The target was an HTH hxlR-type domain-containing protein from Lactobacillales: MEEKNYHMSMDLTLSVINGKWKSMILCHLGKQPMRNGELLRKISGISQKVLTQQLNELIDDKIVQRVSYPVLPLCVQYSLTEEGKSLQKVLIDMSIWGRKHAAKMAGEGQNISFKHTDYDGYINMETPKKDVDQRMAE

The starting design was a minibinder of 75 residues: SYEAIARALAEDIPKIPEEHREPLRKLLASLRNGDSMTEDDADDAIDVVVMGQEEGLLDDGAEIRVRAALALAEQ

Computed backbone of the complex, before any changes:
């Protein structure tokens, strides 16, 4: 029935987390569950169509789940699955590498800036805030 | 057009169980009468559409229709 072929395991990883907005979505959902409208307002510059598409891709990959609460008015939230939370170290290590590489580029005269510098969402996915904050604060 | 979007919304509402219709009725009233809507009202409407699509009560176009209605209600 279904055979999925990749050249390297890294290609599978990238197929899950790659995309202009998925790093931001995962960061916000790492802080707390959020409604669709809340995510749209917190991720500057994303369109509603792109947000819905990115969320559906993350749900299809089983990284994000959509939960309907039995309350009135109805509340639907997105949250990380346990598999999604297990990406914490991957996302933190990639972010650390990116910052170190940017420092090297800046030392060579390049102008590098990041629009998002709050990593609390990655820090809070699986581990205590204090311990993970210290790891990111190098 | 306000009328076309309001009509499409009115056709979606009966497809939803009665207990969940109020957020969409509120959106429809905003389109027809200019009633105000809060951010929570808009989120409630989207959440109903997400549920309706997930349960097979609404077609894949329903989110687009409701988001179009929300954009017009903001004006």
């Amino acid at each position: 029935m279904e055979e999925k072929n990749y050249h390297m395991s890294m290609d599978l990883t990238l197929s899950v987390i790659n995309g202009k907005w998925k790093s931001m979505i995962l960061c916000h959902l790492g802080k707390q569950p959020m409604r669709n409208g809340e995510l749209l307002r917190k991720i500057s510059g994303i369109s509603q169509k792109v947000l819905t598409q990115q969320l559906n891709e993350l749900i299809d990959d089983k990284i994000v789940q959509r939960v309907s609460y039995p309350v009135l008015p109805l509340c639907v939230q997105y949250s990380l699955t346990e598999e999604g939370k297990s990406l914490q170290k991957v996302l933190i290590d990639m972010s650390i590498w990116g910052r170190k590489h940017a420092a090297k580029m800046a030392g060579e005269g390049q102008n590098i800036s990041f629009k998002h510098t709050d990593y609390d969402g990655y820090i809070n996915m699986e581990t205590p805030k204090k311990d993970v904050d210290q790891r990111m604060a190098e | 057009s306000y009328e076309a979007i309001a009509r499409a919304l009115a056709e979606d509402i009966p497809k939803i169980p009665e207990e969940h219709r109020e957020p969409l009725r509120k959106l429809l009233a905003s389109l027809r009468n200019g009633d105000s809507m809060t951010e929570d009202d808009a989120d409630d409407a989207i959440d109903v559409v997400v549920m309706g699509q997930e349960e097979g009560l609404l077609d894949d176009g329903a989110e687009i229709r409701v988001r179009a209605a929300l954009a017009l209600a903001e004006q």

The site on the target combined basic side chains (Arg35, Arg41 and Arg66), polar helical residues (Asn36, Gln48 and Thr52) and a largely nonpolar stretch running from a loop at Leu72 into a strand at Val76. The binder met it mainly with helix 3, whose Glu39 and Asp43 paired with target Arg41, while Asp44 and Asp47 paired with target Arg35. From helix 4, Glu63 and Arg67 reached the polar residues. All structures were computer models, and each effect on binding was predicted by evaluating those models rather than measured.

The first trial changed binder glutamate 39 to glutamine and was predicted to be neutral. On helix 3, Glu39 had both rested against target Arg41 and formed a salt bridge with it. Glutamine, similar in size but uncharged, kept the packing and gave up the bridge, and binder Glu19 lost its contact with target Leu72. The charge at position 39 therefore seemed dispensable. The starting design remained the parent sequence, the best design so far and the basis for the next trial.

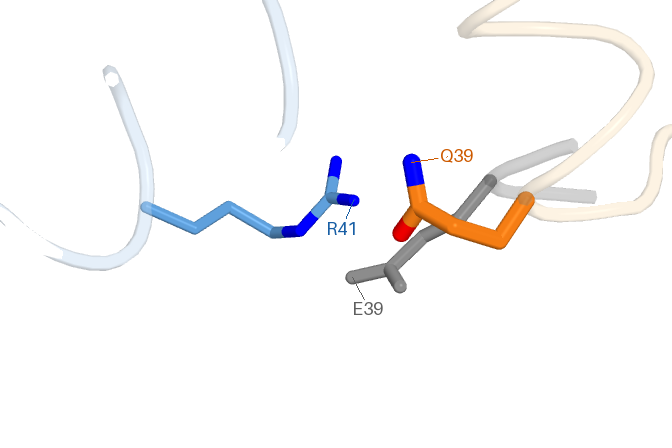
Glutamate 39 to glutamine is shown beside target Arg41, with the old side chain in gray, the new one in orange and the target in blue. These views use one predicted model apiece and draw its polar contacts as dashes; the text goes by what most predictions agree on, which may be fewer bonds.

Trial 2, aspartate 44 to asparagine, was predicted to be beneficial. This helix 3 residue exchanged its salt bridge with target Arg35 for a hydrogen bond and stayed against target Pro73, while binder Asp40 picked up a salt bridge to the same arginine. Since binder Asp47 also engaged Arg35, a neutral amide may have eased the crowding of negative charges while preserving a polar contact. Asn44 entered the parent sequence.

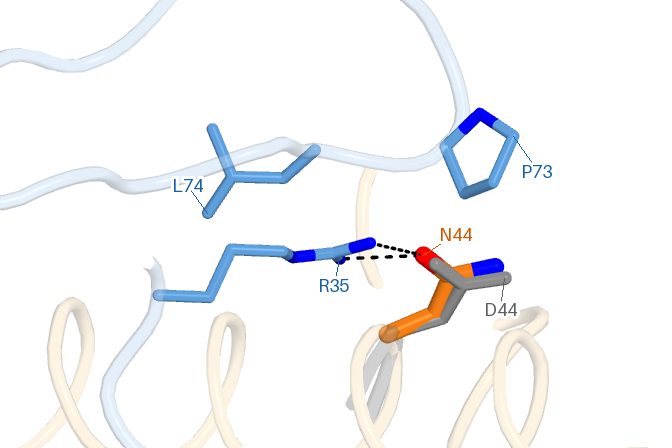
Aspartate 44 to asparagine is shown with target Arg35, Pro73 and Leu74.

In trial 3, shortening glutamate 54 to aspartate was predicted to be neutral. Either acid formed a salt bridge from helix 3 to target Arg66, probably because the flexible arginine could accommodate the difference in reach. Glu54 was retained.

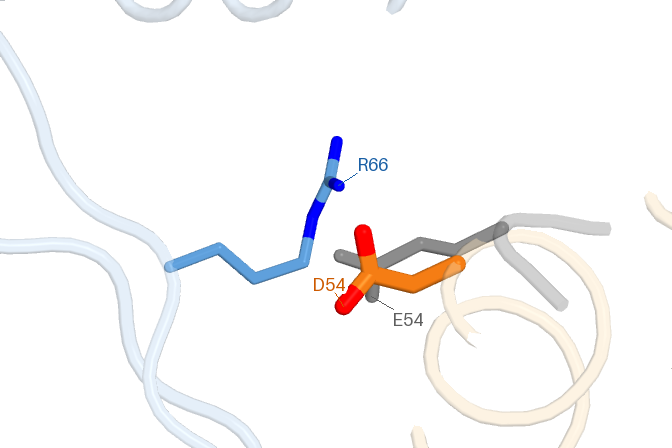
Glutamate 54 to aspartate appears next to target Arg66.

Trial 4 changed isoleucine 5 to valine, a mutation predicted to be beneficial. Position 5 lay on helix 1, and neither side chain made a consistent contact with the target, so the contacts did not explain the gain. Val5 was carried forward alongside Asn44.

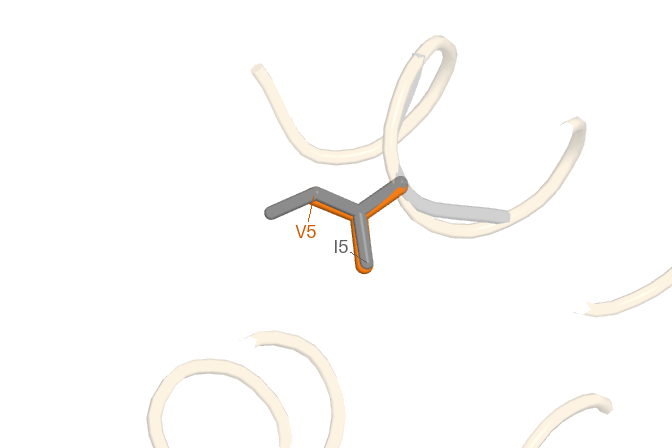
Isoleucine 5 to valine is shown with no target residue near enough to draw.

Changing aspartate 43 to asparagine in trial 5 was predicted to be strongly deleterious. From helix 3, Asp43 had lain against target Arg35 and formed a salt bridge with target Arg41. The variant could not be placed reliably on the target, leaving its contacts unknown. Because asparagine nearly preserves the shape of aspartate, the lost charge was the likely cause, and the substitution that had helped at position 44 did not transfer to its neighbour. Asp43 stayed.

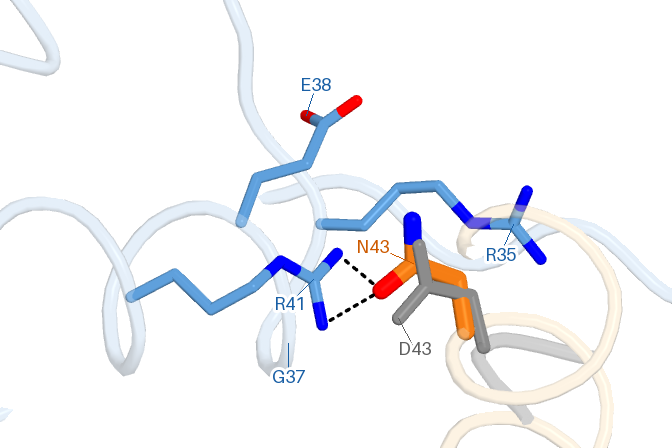
Aspartate 43 to asparagine is shown among target Arg35, Gly37, Glu38 and Arg41.

Trial 6 took aspartate 47 to alanine and was also predicted to be strongly deleterious. Asp47 had linked helix 3 to different parts of the site, forming a salt bridge with target Arg35, packing against Cys75 and Val76, and hydrogen bonding to the Val76 backbone. A methyl group can supply neither polar interaction, which may be why the modelling found no dependable binding arrangement. The mutation was discarded.

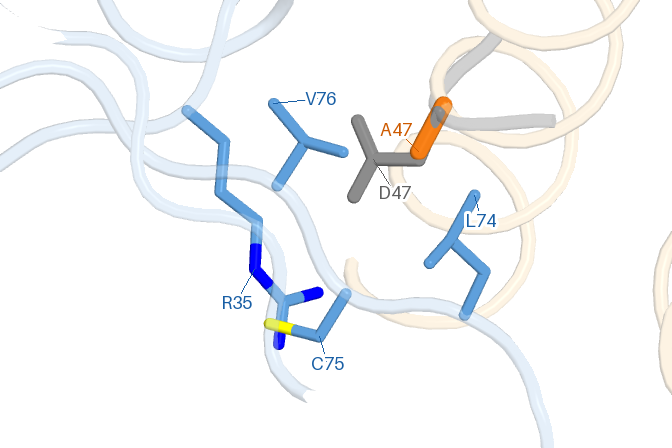
Aspartate 47 to alanine is shown with target Arg35, Leu74, Cys75 and Val76.

Trial 7 combined isoleucine 46 to leucine with aspartate 47 to tryptophan, and the pair was predicted to be highly deleterious. In the parent sequence, Ile46 on helix 3 had touched target Asn36, beside the Asp47 interactions with target Arg35 and Val76. The variant's position on the target was uncertain. Replacing a small acid with a bulky ring was a plausible cause, but this trial alone could not separate the mutations, and neither was kept.

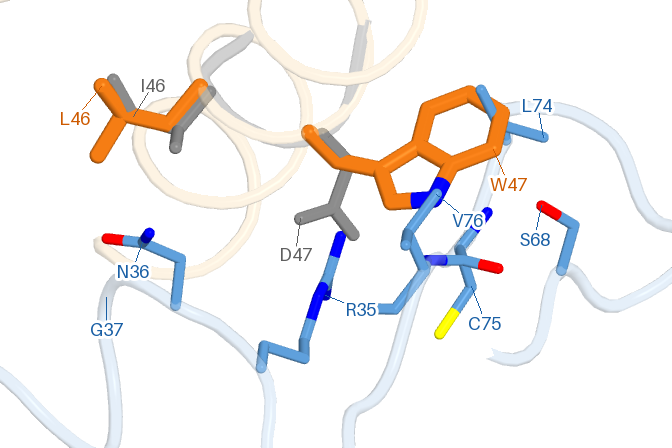
Isoleucine 46 to leucine and aspartate 47 to tryptophan are overlaid on the earlier design's pose near target Arg35, Asn36, Leu74 and Val76.

In trial 8, valine 50 to glutamate was predicted to be strongly deleterious. Val50, on helix 3, had only grazed target Arg66, Val76 and Tyr78. Glutamate gained a salt bridge to Arg66 and a hydrogen bond to Tyr78, but binder Asp47 lost its packing against target Cys75, and binder Glu63 its hydrogen bond to target Thr52. The cost of stripping water from a carboxylate, together with those disturbances, may have outweighed the new bonds. Val50 was retained.

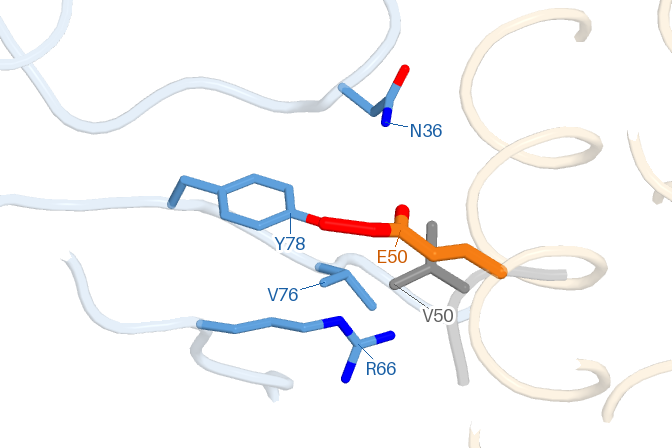
Valine 50 to glutamate appears with target Asn36, Arg66, Val76 and Tyr78.

Trial 9 changed aspartate 47 to tryptophan alone, which was predicted to be strongly deleterious. No reliable complex emerged once the acid that had bonded to target Arg35 and the Val76 backbone was gone. Tryptophan was thus enough to produce a loss like that of trial 7, while the effect of Leu46 remained unknown. The parent sequence stood.

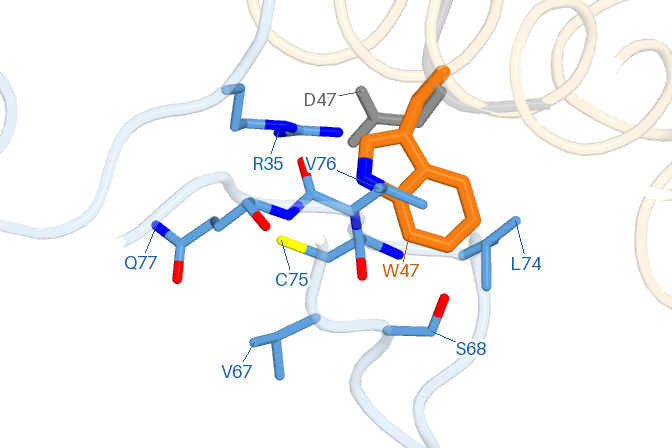
Aspartate 47 to tryptophan is superimposed on the earlier design's pose beside target Arg35, Ser68, Leu74, Cys75 and Val76.

Trial 10 returned asparagine 44 to aspartate and was predicted to be deleterious. The acid kept its contact with target Pro73 and formed salt bridges with target Arg35 and Arg135, but the bridge from binder Asp40 to Arg35 disappeared. This mirrored trial 2 and supported the idea that a neutral residue suited this acidic stretch of helix 3, even though aspartate made salt bridges of its own. Asn44 stayed.

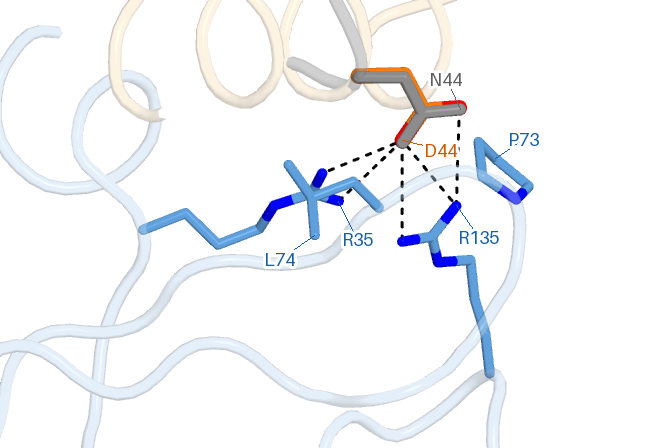
Asparagine 44 to aspartate is shown with target Arg35, Pro73, Leu74 and Arg135.

Isoleucine 46 to aspartate, in trial 11, was predicted to be neutral. Aspartate preserved the packing against target Asn36, extended it to Gly37, and hydrogen bonded to Asn36 and the Gly37 backbone. Binder Val50 also reached Asn36. However, binder Asp47 shifted its packing from target Cys75 and Val76 to Leu74, and binder His20 lost touch with Leu74. The gains and losses appeared to cancel, and Ile46 was kept.

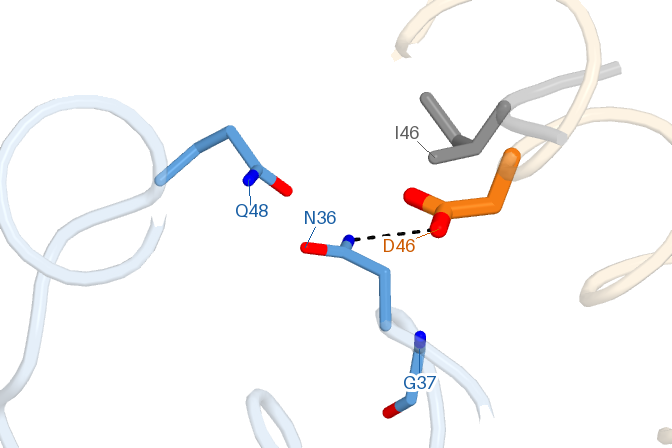
Isoleucine 46 to aspartate is shown beside target Asn36, Gly37 and Gln48.

Trial 12 changed aspartate 47 to tyrosine, and the effect was predicted to be strongly deleterious. As with alanine and tryptophan, the binder had no trustworthy placement. A hydroxyl on a large ring apparently could not stand in for the compact carboxylate between target Arg35 and the Val76 backbone. Since small and large replacements fared alike, loss of those interactions was a better common explanation than bulk alone. Asp47 remained.

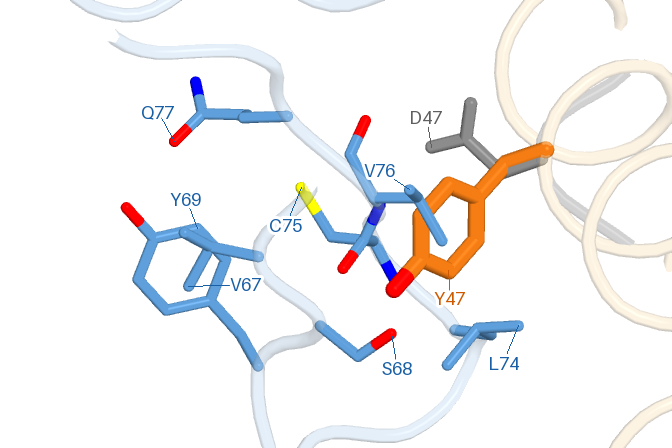
Aspartate 47 to tyrosine is overlaid on the earlier design's pose near target Ser68, Tyr69, Leu74, Cys75 and Val76.

In trial 13, the charge reversal of arginine 67 to glutamate was predicted to be beneficial. On helix 4, Arg67 had hydrogen bonded to target Asn36 and Gln48. Glutamate stayed packed against Gln48 and bonded to its backbone instead. Binder Glu54 and Glu63 gained hydrogen bonds to target Asn56 and Gln48, respectively, and binder Ile64 met target Lys49. Packing was lost between binder His20 and target Leu74, and between binder Asp47 and target Cys75 and Val76. Removing a positive charge may have let helix 4 settle better against a basic site. Glu67 joined the parent sequence.

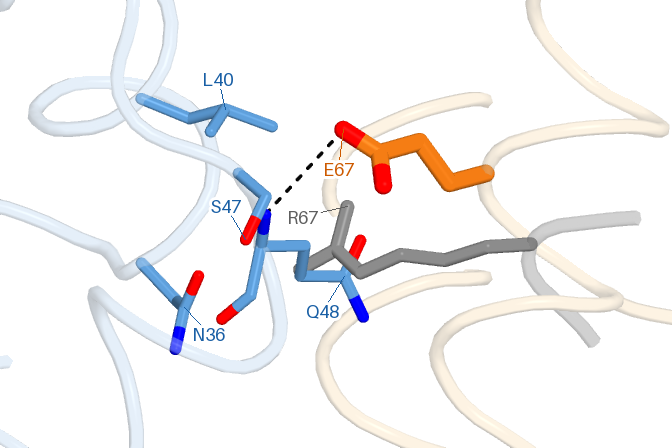
Arginine 67 to glutamate appears with target Asn36, Leu40, Ser47 and Gln48.

Trial 14 paired aspartate 40 to arginine with arginine 65 to tyrosine, and together they were predicted to be strongly beneficial. Position 40, on helix 3, gave up its salt bridge to target Arg35 and made no lasting contact in its place. Position 65, on helix 4, had none before or after. Elsewhere, binder Glu19 met target Leu72, binder Asp43 met target Gly37, and binder Asp47 hydrogen bonded to target Asn36. Binder Ile46 left Asn36, and the hydrogen bonds gained by Glu54 and Glu63 in trial 13 were lost. These exchanges did not clearly explain so large a gain, and neither mutation could be credited alone. Both were carried forward.

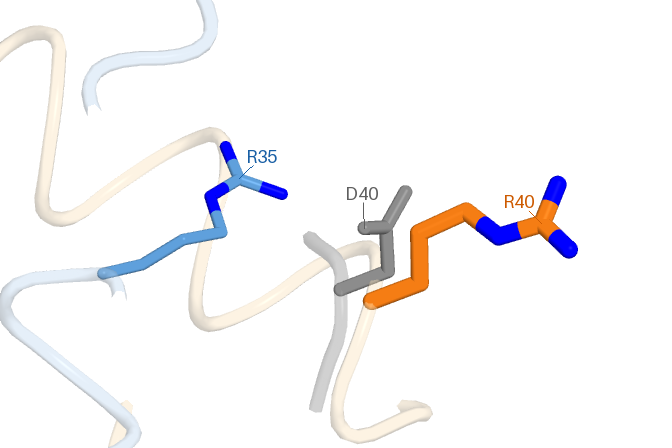
Aspartate 40 to arginine is shown beside target Arg35.

Trial 15 combined glutamate 39 to aspartate with aspartate 60 to glutamine and was predicted to be neutral. The shorter acid at position 39 kept both the packing and the salt bridge with target Arg41. On helix 4, position 60 traded packing and a salt bridge with target Lys49 for a hydrogen bond. Both target residues still had a polar partner, which may explain the tolerance. Neither mutation was adopted.

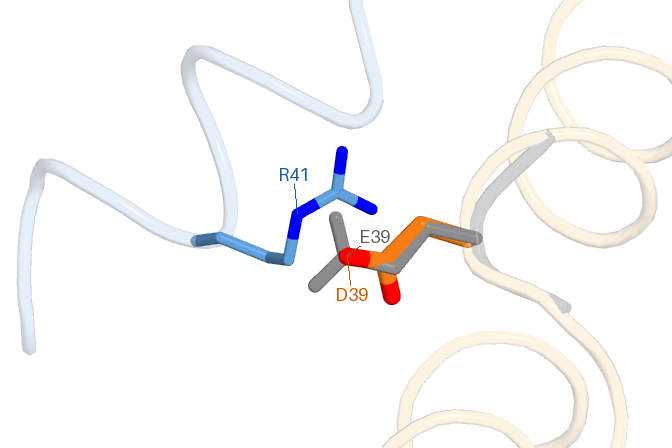
Glutamate 39 to aspartate appears next to target Arg41.

In trial 16, glutamine 53 to alanine was predicted to be neutral. Trimming this helix 3 side chain removed its hydrogen bond to target Gln48. In possible compensation, binder Val50 packed against target Asn36, while binder Glu54 touched target Thr52 and hydrogen bonded to target Asn56. The parent sequence was unchanged.

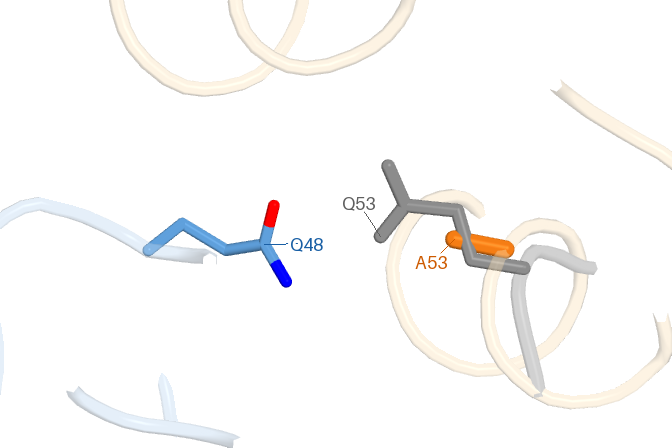
Glutamine 53 to alanine is shown with target Gln48.

The best design overall came from trial 14 and had this sequence: SYEAVARALAEDIPKIPEEHREPLRKLLASLRNGDSMTERDADNAIDVVVMGQEEGLLDDGAEIYVEAALALAEQ

It carried isoleucine 5 to valine, aspartate 40 to arginine, aspartate 44 to asparagine, arginine 65 to tyrosine and arginine 67 to glutamate. Relative to the start, the set was predicted to be strongly beneficial, and the interface was modelled with confidence.

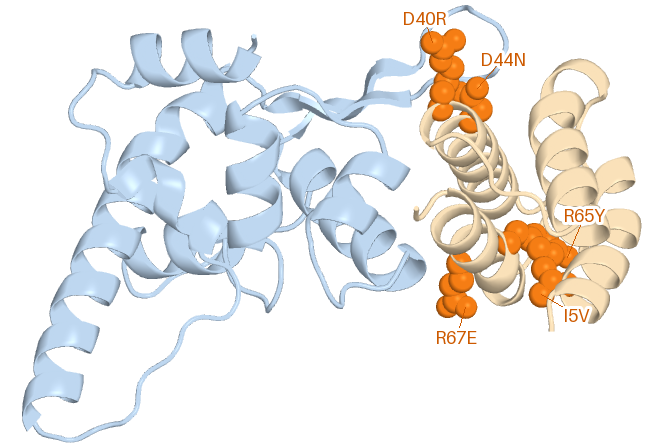
The whole final complex is shown with the target in pale blue, the binder in pale orange and the side chains that differ from the start as orange spheres.

For this target, the predictions favored a binder anchored by short acids at positions 43 and 47 of helix 3. Asp43 paired with target Arg41, while Asp47 engaged target Arg35, Asn36 and the Val76 backbone. Between them, position 44 did better as a neutral amide, and position 50 did far better as a small nonpolar valine than as glutamate. On helix 4, glutamate was preferred to arginine at position 67, although it held no steady target contact in the final model. Binder Val48 and Met51 covered target Leu74, and binder Leu70 met target Leu40, but these nonpolar positions were never varied. Positions 39, 46, 53, 54 and 60 tolerated at least one replacement, and the gains from position 5 and from the pair at 40 and 65 suggested that residues without direct contacts also mattered.

The predictions disfavored neutralizing Asp43, replacing Asp47 with alanine or an aromatic residue, and placing acids at positions 44 or 50. Although the site was rich in arginine, an added salt bridge did not by itself improve predicted binding, and the value of a negative charge depended on where it sat.